The target was an Abi family protein from Bacteroidota.

Target sequence: MVTEDIKLILKNLIKSGILPKTMSTRKVVEYLNSKEYHRAKLYLPEFKELLGRRRIGADKNFEFDTLKVIEFEMELQGTISFPVN

Starting minibinder sequence: DEEEEEEEEEEERRLRRRFLELLNRNGFSEIMKKVATQIVKHIVFFKKNLSREDIKNMIDMIKDLIDEQPPGSLVRKILIFIVELLMELLNQ

The predicted pose of the binder on its target:
Amino acid sequence: MVTEDIKLILKNLIKSGILPKTMSTRKVVEYLNSKEYHRAKLYLPEFKELLGRRRIGADKNFEFDTLKVIEFEMELQGTISFPVN
Amino acid sequence: DEEEEEEEEEEERRLRRRFLELLNRNGFSEIMKKVATQIVKHIVFFKKNLSREDIKNMIDMIKDLIDEQPPGSLVRKILIFIVELLMELLNQ
């Protein structure tokens, strides 16, 4: 199935170091490039499990699982979209 | 600082354009073009701070992963494309 192949490709990209294991909140906002998915939205409780959000240290710093962020973006598209921007 | 940011954005756009040209030469199906396009987006988005040595090591690792894939498989074709992208980064 294409979805399983995509996941395998993404895992290999992470294993090789091309993709990072985690992303900062800023990177997630930039990656999603959507007015709906701004910083405050990503801090809501429902996105903790969905995007693998974790607090880093004592401050308001968070990291997100790169694989989950990419899978989420692909699901938002309904299909794998052609980036135009 | 603003000039530096604009130069980085322009470089990113040029790189994305070159990668999409390489993608279009590969004869991928429409579904695979969409997958490869997302991979281009990821690589361009995350490429900063990669040294030439990092890129060379990534190429070697991806080549090993290619060898693990069945000939003609979808994953193998995409991994080969990724090597092409990484080699393009080295030629900058």
């Amino acid at each position: 199935m294409v979805t399983e192949d995509i996941k395998l490709i993404l895992k290999n990209l992470i294993k090789s170091g091309i993709l990072p294991k985690t992303m900062s909140t800023r990177k997630v906002v930039e990656y999603l490039n959507s007015k709906e998915y701004h910083r405050a939205k990503l801090y809501l409780p429902e996105f903790k499990e969905l995007l693998g959000r974790r607090r880093i240290g004592a401050d308001k710093n968070f990291e997100f699982d790169t694989l989950k962020v990419i899978e989420f973006e692909m699901e938002l598209q309904g299909t794998i979209s052609f980036p135009v921007n | 600082d603003e000039e530096e940011e604009e130069e980085e954005e322009e470089e990113e756009r040029r790189l994305r354009r070159r990668f999409l040209e390489l993608l279009n030469r590969n004869g991928f199906s429409e579904i695979m073009k969409k997958v490869a396009t997302q991979i281009v987006k990821h690589i361009v988005f995350f490429k900063k701070n990669l040294s030439r040595e990092d890129i060379k090591n990534m190429i070697d690792m991806i080549k090993d992963l290619i060898d693990e894939q069945p000939p003609g498989s979808l994953v193998r074709k995409i991994l080969i494309f990724i090597v092409e992208l990484l080699m393009e980064l080295l030629n900058q």

Every structure and outcome below reflects a computational prediction of the interface, and none was measured in a laboratory.

## Candidate 1

Mutating the binder from R to I at position 16, F to I at 45 and V to I at 75 produced looser predicted binding than the starting design, which remained the incumbent.

Binder F45, in helix 2, had rested against target E30 and Y31, and V75, in helix 4, against target D5, L8 and I9. Loop residue R16 had no stable contact. The candidate could not be placed reliably on the target. Losing the broad aromatic face or crowding position 75 could each have contributed.

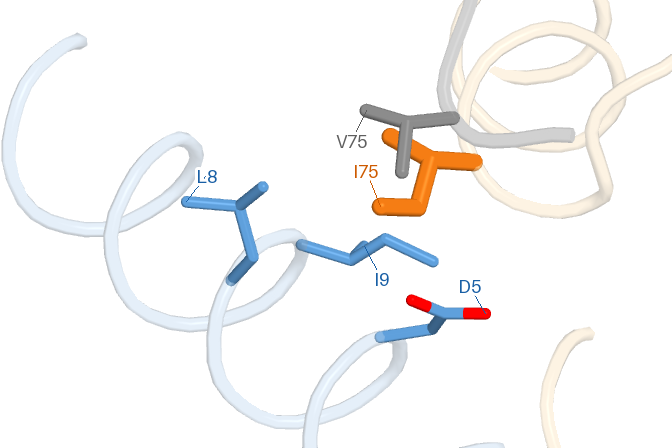
V to I at position 75 beside target D5, L8 and I9, with the old side chain gray, the new one orange and target residues blue. Dashes in these pictures mark polar contacts in a single prediction; a bond that most other predictions lack is treated as absent in the text.

## Candidate 2

Once F to M at position 46 and L to N at 65 were made, the predicted interaction was preserved at about the incumbent's level. Neither mutation was kept.

Binder F46, in helix 2, had lain against target L19, P20 and M23, whereas methionine only grazed target I18. In helix 3, N65 kept the leucine's contact with target N12 and added a hydrogen bond, as paired amides can. That gain may have offset the lost packing.

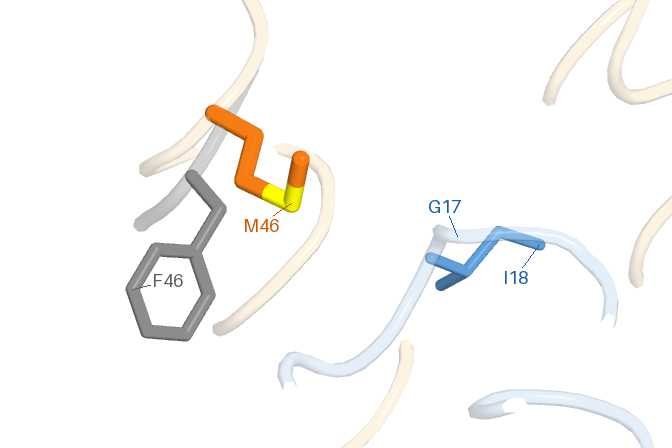
F to M at position 46 near target G17 and I18, with the old binder laid onto the new pose.

## Candidate 3

For K to V at position 34 with I to H at 62, the predicted binding outlook was neutral, and the incumbent stood.

In binder helix 2, K34 had only brushed target T79 and S81, while valine settled against T79. In helix 3, H62 kept the isoleucine's contact with target I18 but lost target S16. These small changes either mattered little or cancelled.

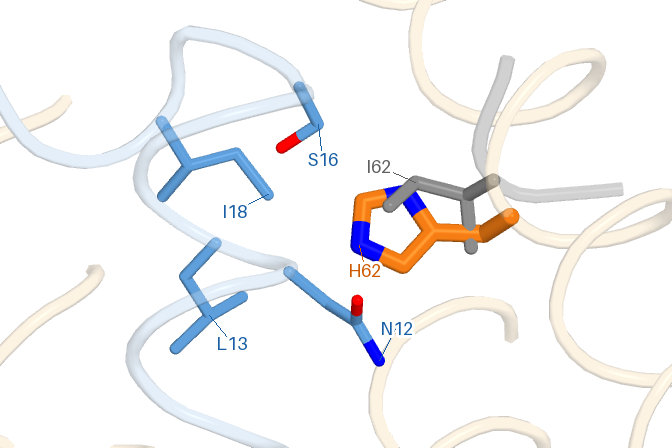
I to H at position 62 beside target N12, L13, S16 and I18.

## Candidate 4

A variant with K to F at position 34, K to A at 48 and Q to T at 69 was built from the incumbent. It was predicted to be the weaker binder and was dropped.

Binder K48, in a loop, had sat near the like charge of target K27, so its removal might have been expected to help. K34 and loop residue Q69 had made only glancing contacts, the latter with target L8. The variant had no reliable pose, and the old contacts did not explain the decline.

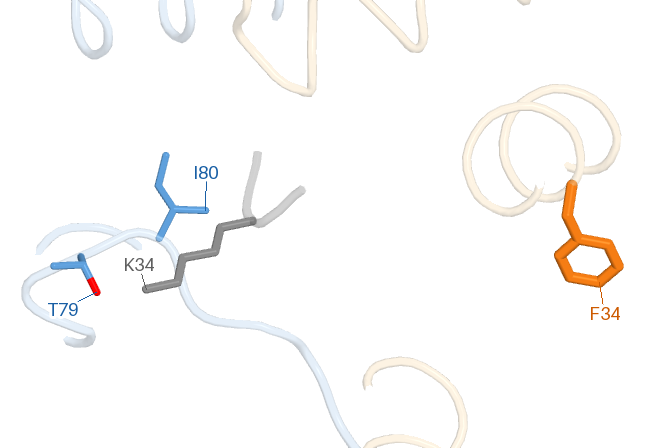
K to F at position 34 near target T79 and I80, with the variant laid onto the earlier design's pose.

## Candidate 5

Introducing Q to R at position 38 gave no appreciable shift in predicted binding, so the incumbent was retained.

Binder Q38, in helix 2, had packed against target M74. The longer, positively charged arginine kept that contact, reached target Q77 and formed a salt bridge with target E73. The added pairing brought no net benefit, possibly because salt bridges must repay the cost of displacing water.

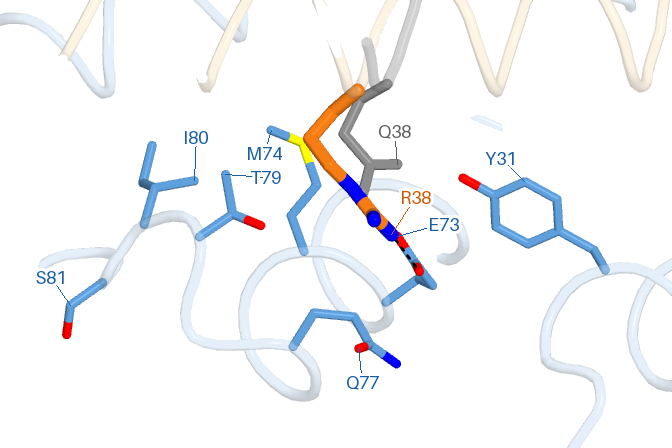
Q to R at position 38 near target E73, M74 and Q77.

## Candidate 6

Compared with the incumbent, K to G at position 34 plus L to Y at 86 produced looser computed binding. Both were discarded.

Binder L86, in helix 4, had made a nonpolar contact with target I18, and K34 had lain at the fringe near target T79. No dependable pose emerged. Glycine may have destabilized helix 2, or the larger, more polar tyrosine may have fitted poorly beside target I18.

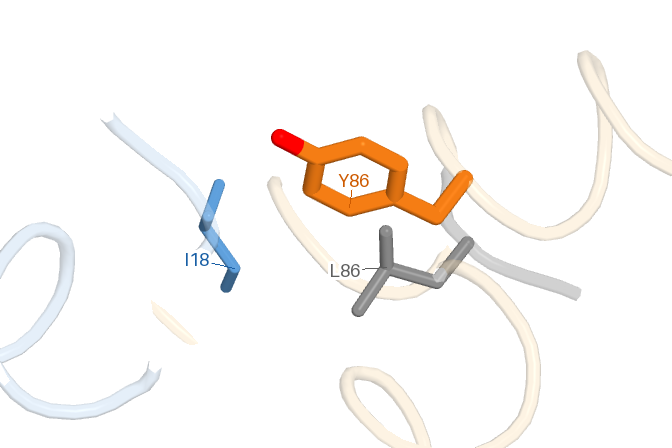
L to Y at position 86 beside target I18.

## Candidate 7

Once Q to R at position 38, F to H at 46 and K to Q at 47 were made, the predicted interaction was greatly strengthened. This candidate became the incumbent.

Binder R38 again paired with target E73 and lay against M74. The smaller, more polar ring of H46 kept target P20 and M23 but left L19. Loop residue Q47 skimmed target I18, where lysine had made no lasting contact.

The pose also shifted. Binder I39 gained target L10 and M74, and binder I43 gained target I18, while binder M58, I62 and V75 lost target G17, S16 and L8, respectively. Closer nonpolar seating of helix 2 was a plausible source of the gain. Since R38 alone had been neutral, the change at 46 or 47 was probably needed, but neither was isolated.

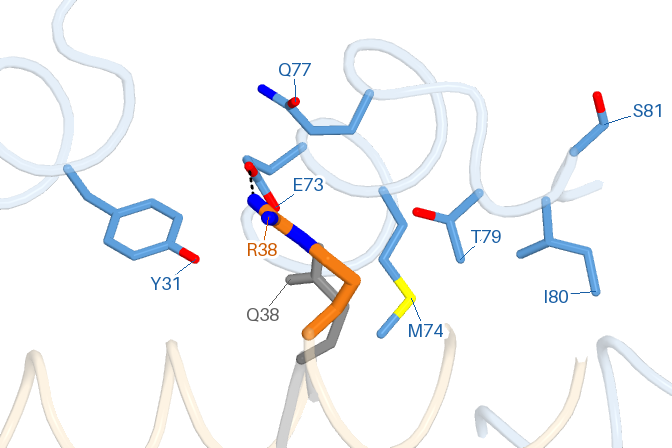
Q to R at position 38 near target E73, M74 and Q77.

## Candidate 8

With M to L at position 58 and L to V at 74, the predicted binding outlook was positive, and both mutations were carried forward.

In binder helix 3, L58 met target I18 as methionine had. In helix 4, the shorter V74 kept target D5 but gave up target V2. Binder I62 also lost target L13, and binder L79 lost target I9. The contacts therefore did not account for the improvement.

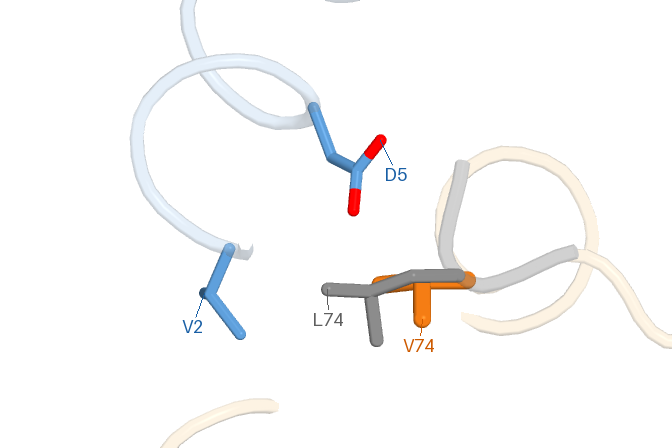
L to V at position 74 near target V2 and D5.

## Candidate 9

The variant carrying I to L at position 31 and L to A at 90 was predicted to be the stronger binder, and it replaced the incumbent.

In binder helix 2, I31 had just reached target T79, whereas leucine lightly touched target V2, T79 and I80. Position 90, in helix 4, had no stable target contact with either side chain. Binder K41 gained packing against target Y31. Leucine's different branching may have suited this largely nonpolar edge, although an indirect effect of A90 could not be excluded.

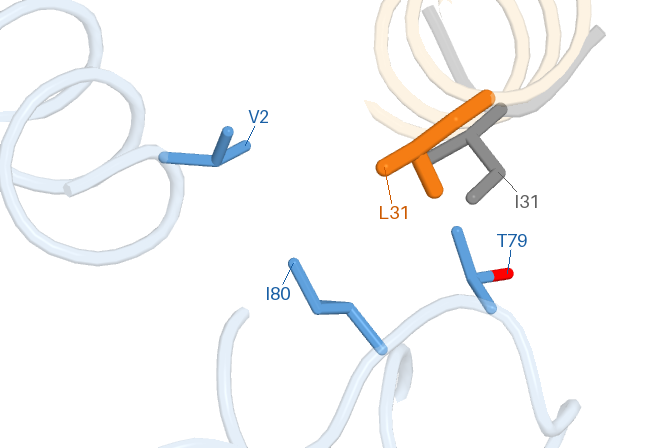
I to L at position 31 near target V2, T79 and I80.

## Candidate 10

Introducing L to I at position 31 and K to E at 41 gave a steep decline in predicted binding. The incumbent was unchanged.

Binder I31 again reached only target T79. In helix 2, E41 lost the lysine's packing against target Y31 and found no steady partner, while binder R38 lost target Q77. Glutamate put a negative charge near target E73, which K41 had paired with in the starting design. Repulsion was thus a likely contributor, though its effect was not separated from the reversal at 31.

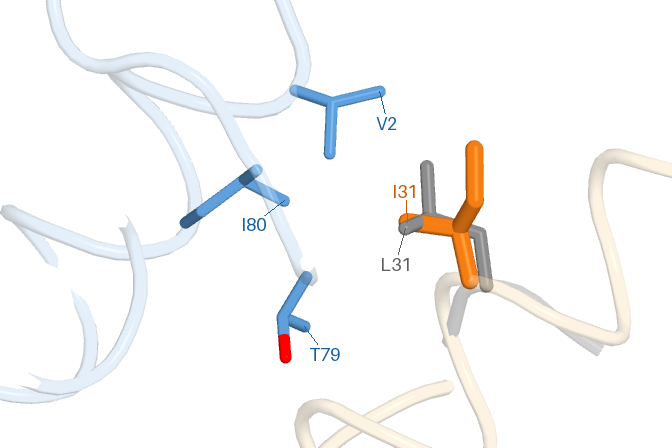
L to I at position 31 near target V2, T79 and I80.

## Candidate 11

Relative to the incumbent, L to W at position 31 with K to E at 34 produced looser predicted binding, and neither was adopted.

Binder W31 replaced the leucine's light contacts with packing against target V2 and F82 and a hydrogen bond to the backbone of target T79. E34 also pressed more closely on T79 than lysine had. However, binder F28 lost target V2, and binder K41 lost target Y31. The bulky indole may have won local contacts at the expense of the fit along helix 2.

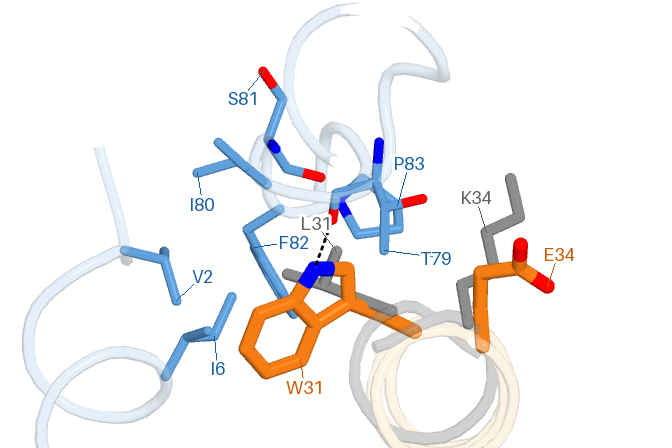
L to W at position 31 and K to E at 34 near target V2, T79 and F82.

## Candidate 12

Once H to A at position 42 was made, the modelled interaction was strengthened, and this candidate became the incumbent.

Binder H42, in helix 2, had hydrogen-bonded to target Y31 and packed against Y31 and I70. Alanine lost the hydrogen bond but still contacted both residues. Neighboring binder K41 gained a hydrogen bond to the backbone of target Y31 and a salt bridge with target E73. The small, helix-favoring side chain probably gave the lysine room to engage, which appeared to outweigh the lost bond.

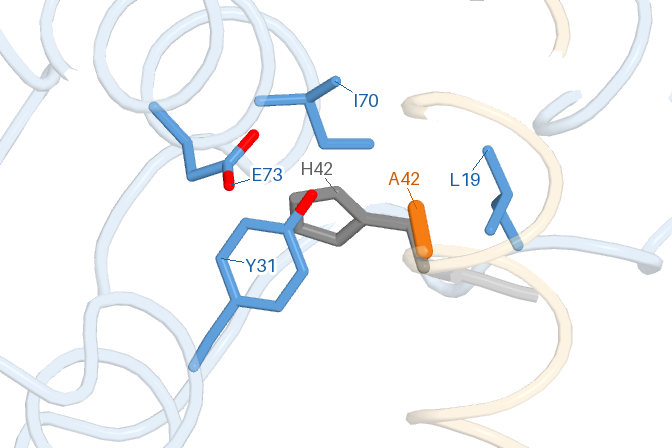
H to A at position 42 beside target Y31, I70 and E73.

## Candidate 13

For L to E at position 20 together with K to R at 41, the computed binding outlook was neutral. The incumbent stayed.

Binder position 20, in helix 2, had no stable target contact before or after. R41 reproduced the lysine's packing and backbone hydrogen bond with target Y31 and its salt bridge with target E73, though it no longer packed against E73. Binder L31 settled onto target T79. Keeping a long, positive side chain apparently preserved what mattered.

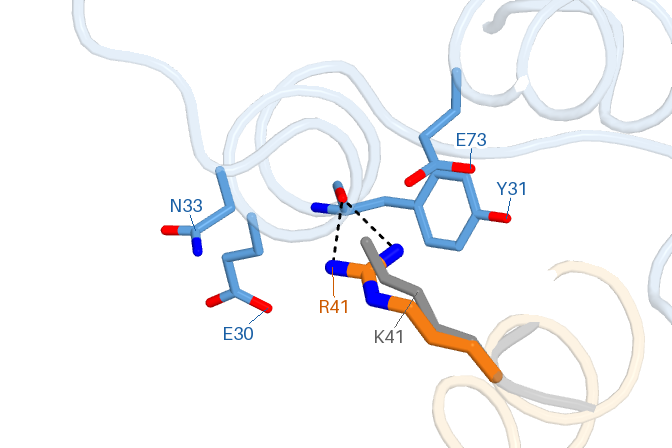
K to R at position 41 near target Y31 and E73.

## Candidate 14

The variant with I to A at position 39 and F to L at 45 was predicted to be by far the weaker binder and was set aside.

Both sites lay in binder helix 2, where I39 had packed against target L10 and M74, and F45 against target K27, E30 and Y31. The variant could not be positioned with confidence. Each mutation removed nonpolar surface, which probably loosened the helix's fit, but their shares were unresolved.

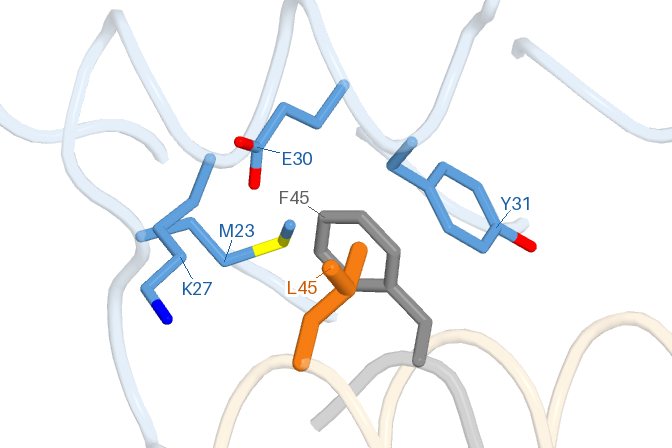
F to L at position 45 near target K27, E30 and Y31.

## Candidate 15

Introducing E to I at position 11 and K to R at 41 gave no real shift in predicted binding, and neither was retained.

Binder position 11, in a loop, made no lasting target contact as either residue, so the added hydrophobic group had no partner there. R41 again held the lysine's polar bonds to target Y31 and E73. Binder L31 gained packing against target V2 without evident benefit.

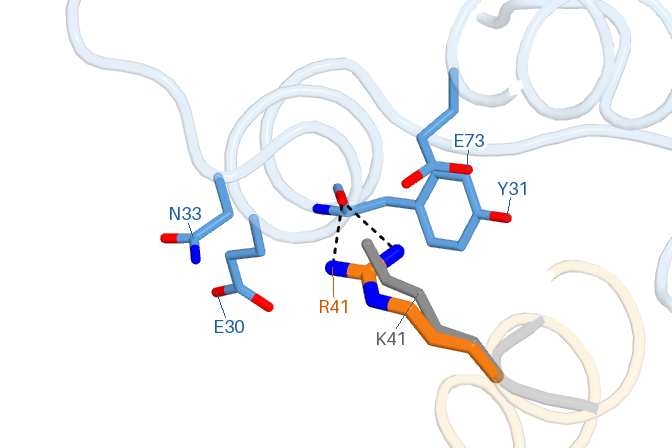
K to R at position 41 beside target E30, Y31, N33 and E73.

## Candidate 16

Against the incumbent, R to E at position 38, I to K at 39 and V to L at 75 produced much looser predicted binding. All were rejected.

Binder R38 had paired with target E73 and lain along M74, Q77 and T79. Binder I39 had contacted target L10 and M74, and binder V75 target D5 and I9. No trustworthy pose remained. E38 would be expected to repel target E73, K39 to bring charge into a nonpolar site and L75 to add bulk. Any of these could have contributed.

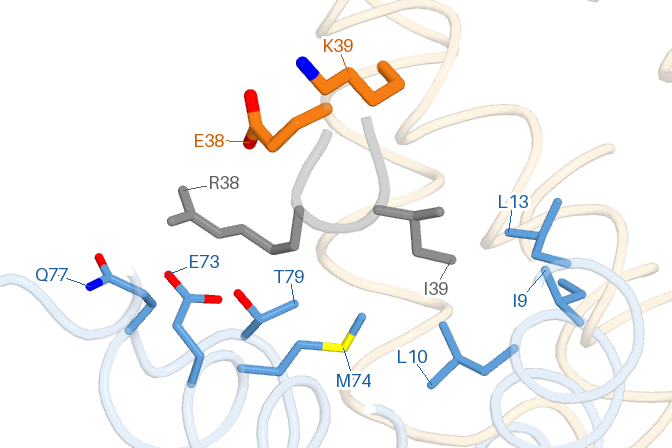
R to E at position 38 and I to K at 39 near target L10, E73 and M74, with the variant laid onto the earlier design's pose.

## Candidate 17

Once I to E at position 43 was made, the predicted interaction was severely undermined, leaving the incumbent in place.

Binder I43, in helix 2, had packed against target I18, as had binder L58, M61 and I62. With glutamate there, no reliable pose was found. A carboxylate is costly to bury without a partner, and it probably disrupted this hydrophobic cluster.

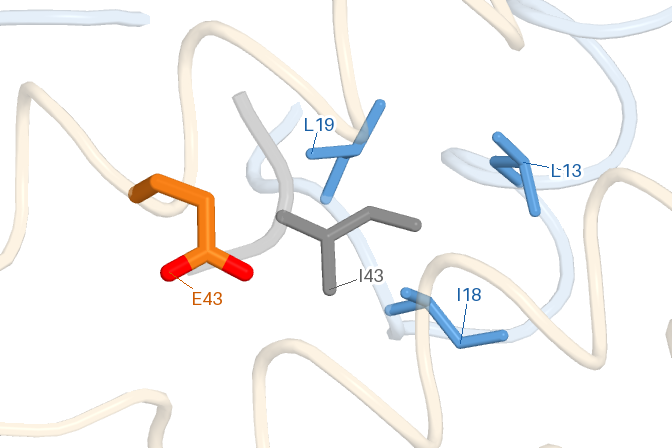
I to E at position 43 near target L13, I18 and L19, with the variant laid onto the earlier design's pose.

## Candidate 18

For K to R at position 41 alone, the predicted binding outlook was neutral, and lysine was kept.

Binder R41 retained the packing and backbone hydrogen bond with target Y31 and the salt bridge with target E73. It lost the lysine's packing against E73, while binder L31 gained packing on target T79. The two basic residues thus appeared interchangeable here.

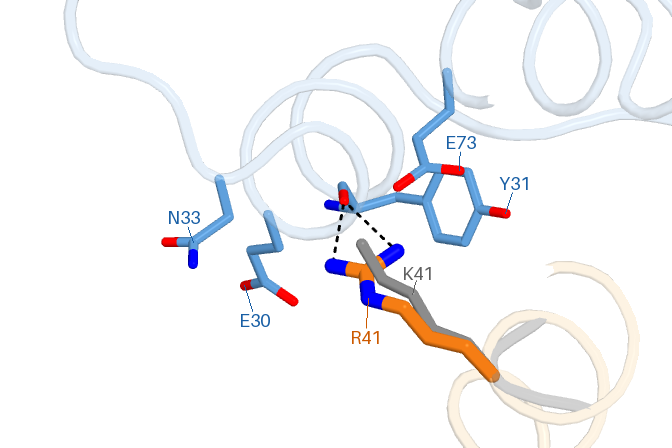
K to R at position 41 near target Y31 and E73.

## Final design and target preferences

The best design was candidate 12, which had a confidently modelled interface and was predicted to bind far better than the start. It carried I to L at position 31, Q to R at 38, H to A at 42, F to H at 46, K to Q at 47, M to L at 58, L to V at 74 and L to A at 90.

Final sequence: DEEEEEEEEEEERRLRRRFLELLNRNGFSELMKKVATRIVKAIVFHQKNLSREDIKNLIDMIKDLIDEQPPGSVVRKILIFIVELLMELANQ

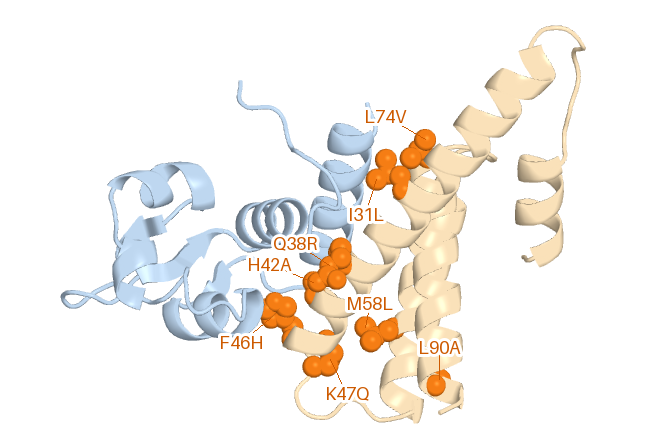
The final complex, with the target pale blue, the binder pale orange and side chains that differ from the start shown as orange spheres.

The predictions favored an interface carried mainly by nonpolar side chains on binder helix 2: V35 against target I6, I39 against target L10 and M74, I43 against target I18, and aromatic F45 against target K27, E30 and Y31. Binder helix 3 helped cover target I18, and V75, I78 and L79 in binder helix 4 covered target I9.

Near target E73, the predictions favored positive charge, with arginine at binder position 38 and either lysine or arginine at 41. A small residue at 42 was preferred to histidine, even at the cost of a hydrogen bond. Binder H46, lying against target P20 and M23, and L31, at the interface edge, belonged to improved candidates but were never tested alone.

The clearest change to avoid was an acidic residue at binder position 43. On evidence from combined mutations only, the predictions also disfavored acids at 38 or 41, alanine or lysine at 39, loss of the ring at 45, and larger side chains at 31, 75 or 86. Overall, they favored nonpolar side chains sized to fit, with basic residues facing target E73, over simply adding contacts.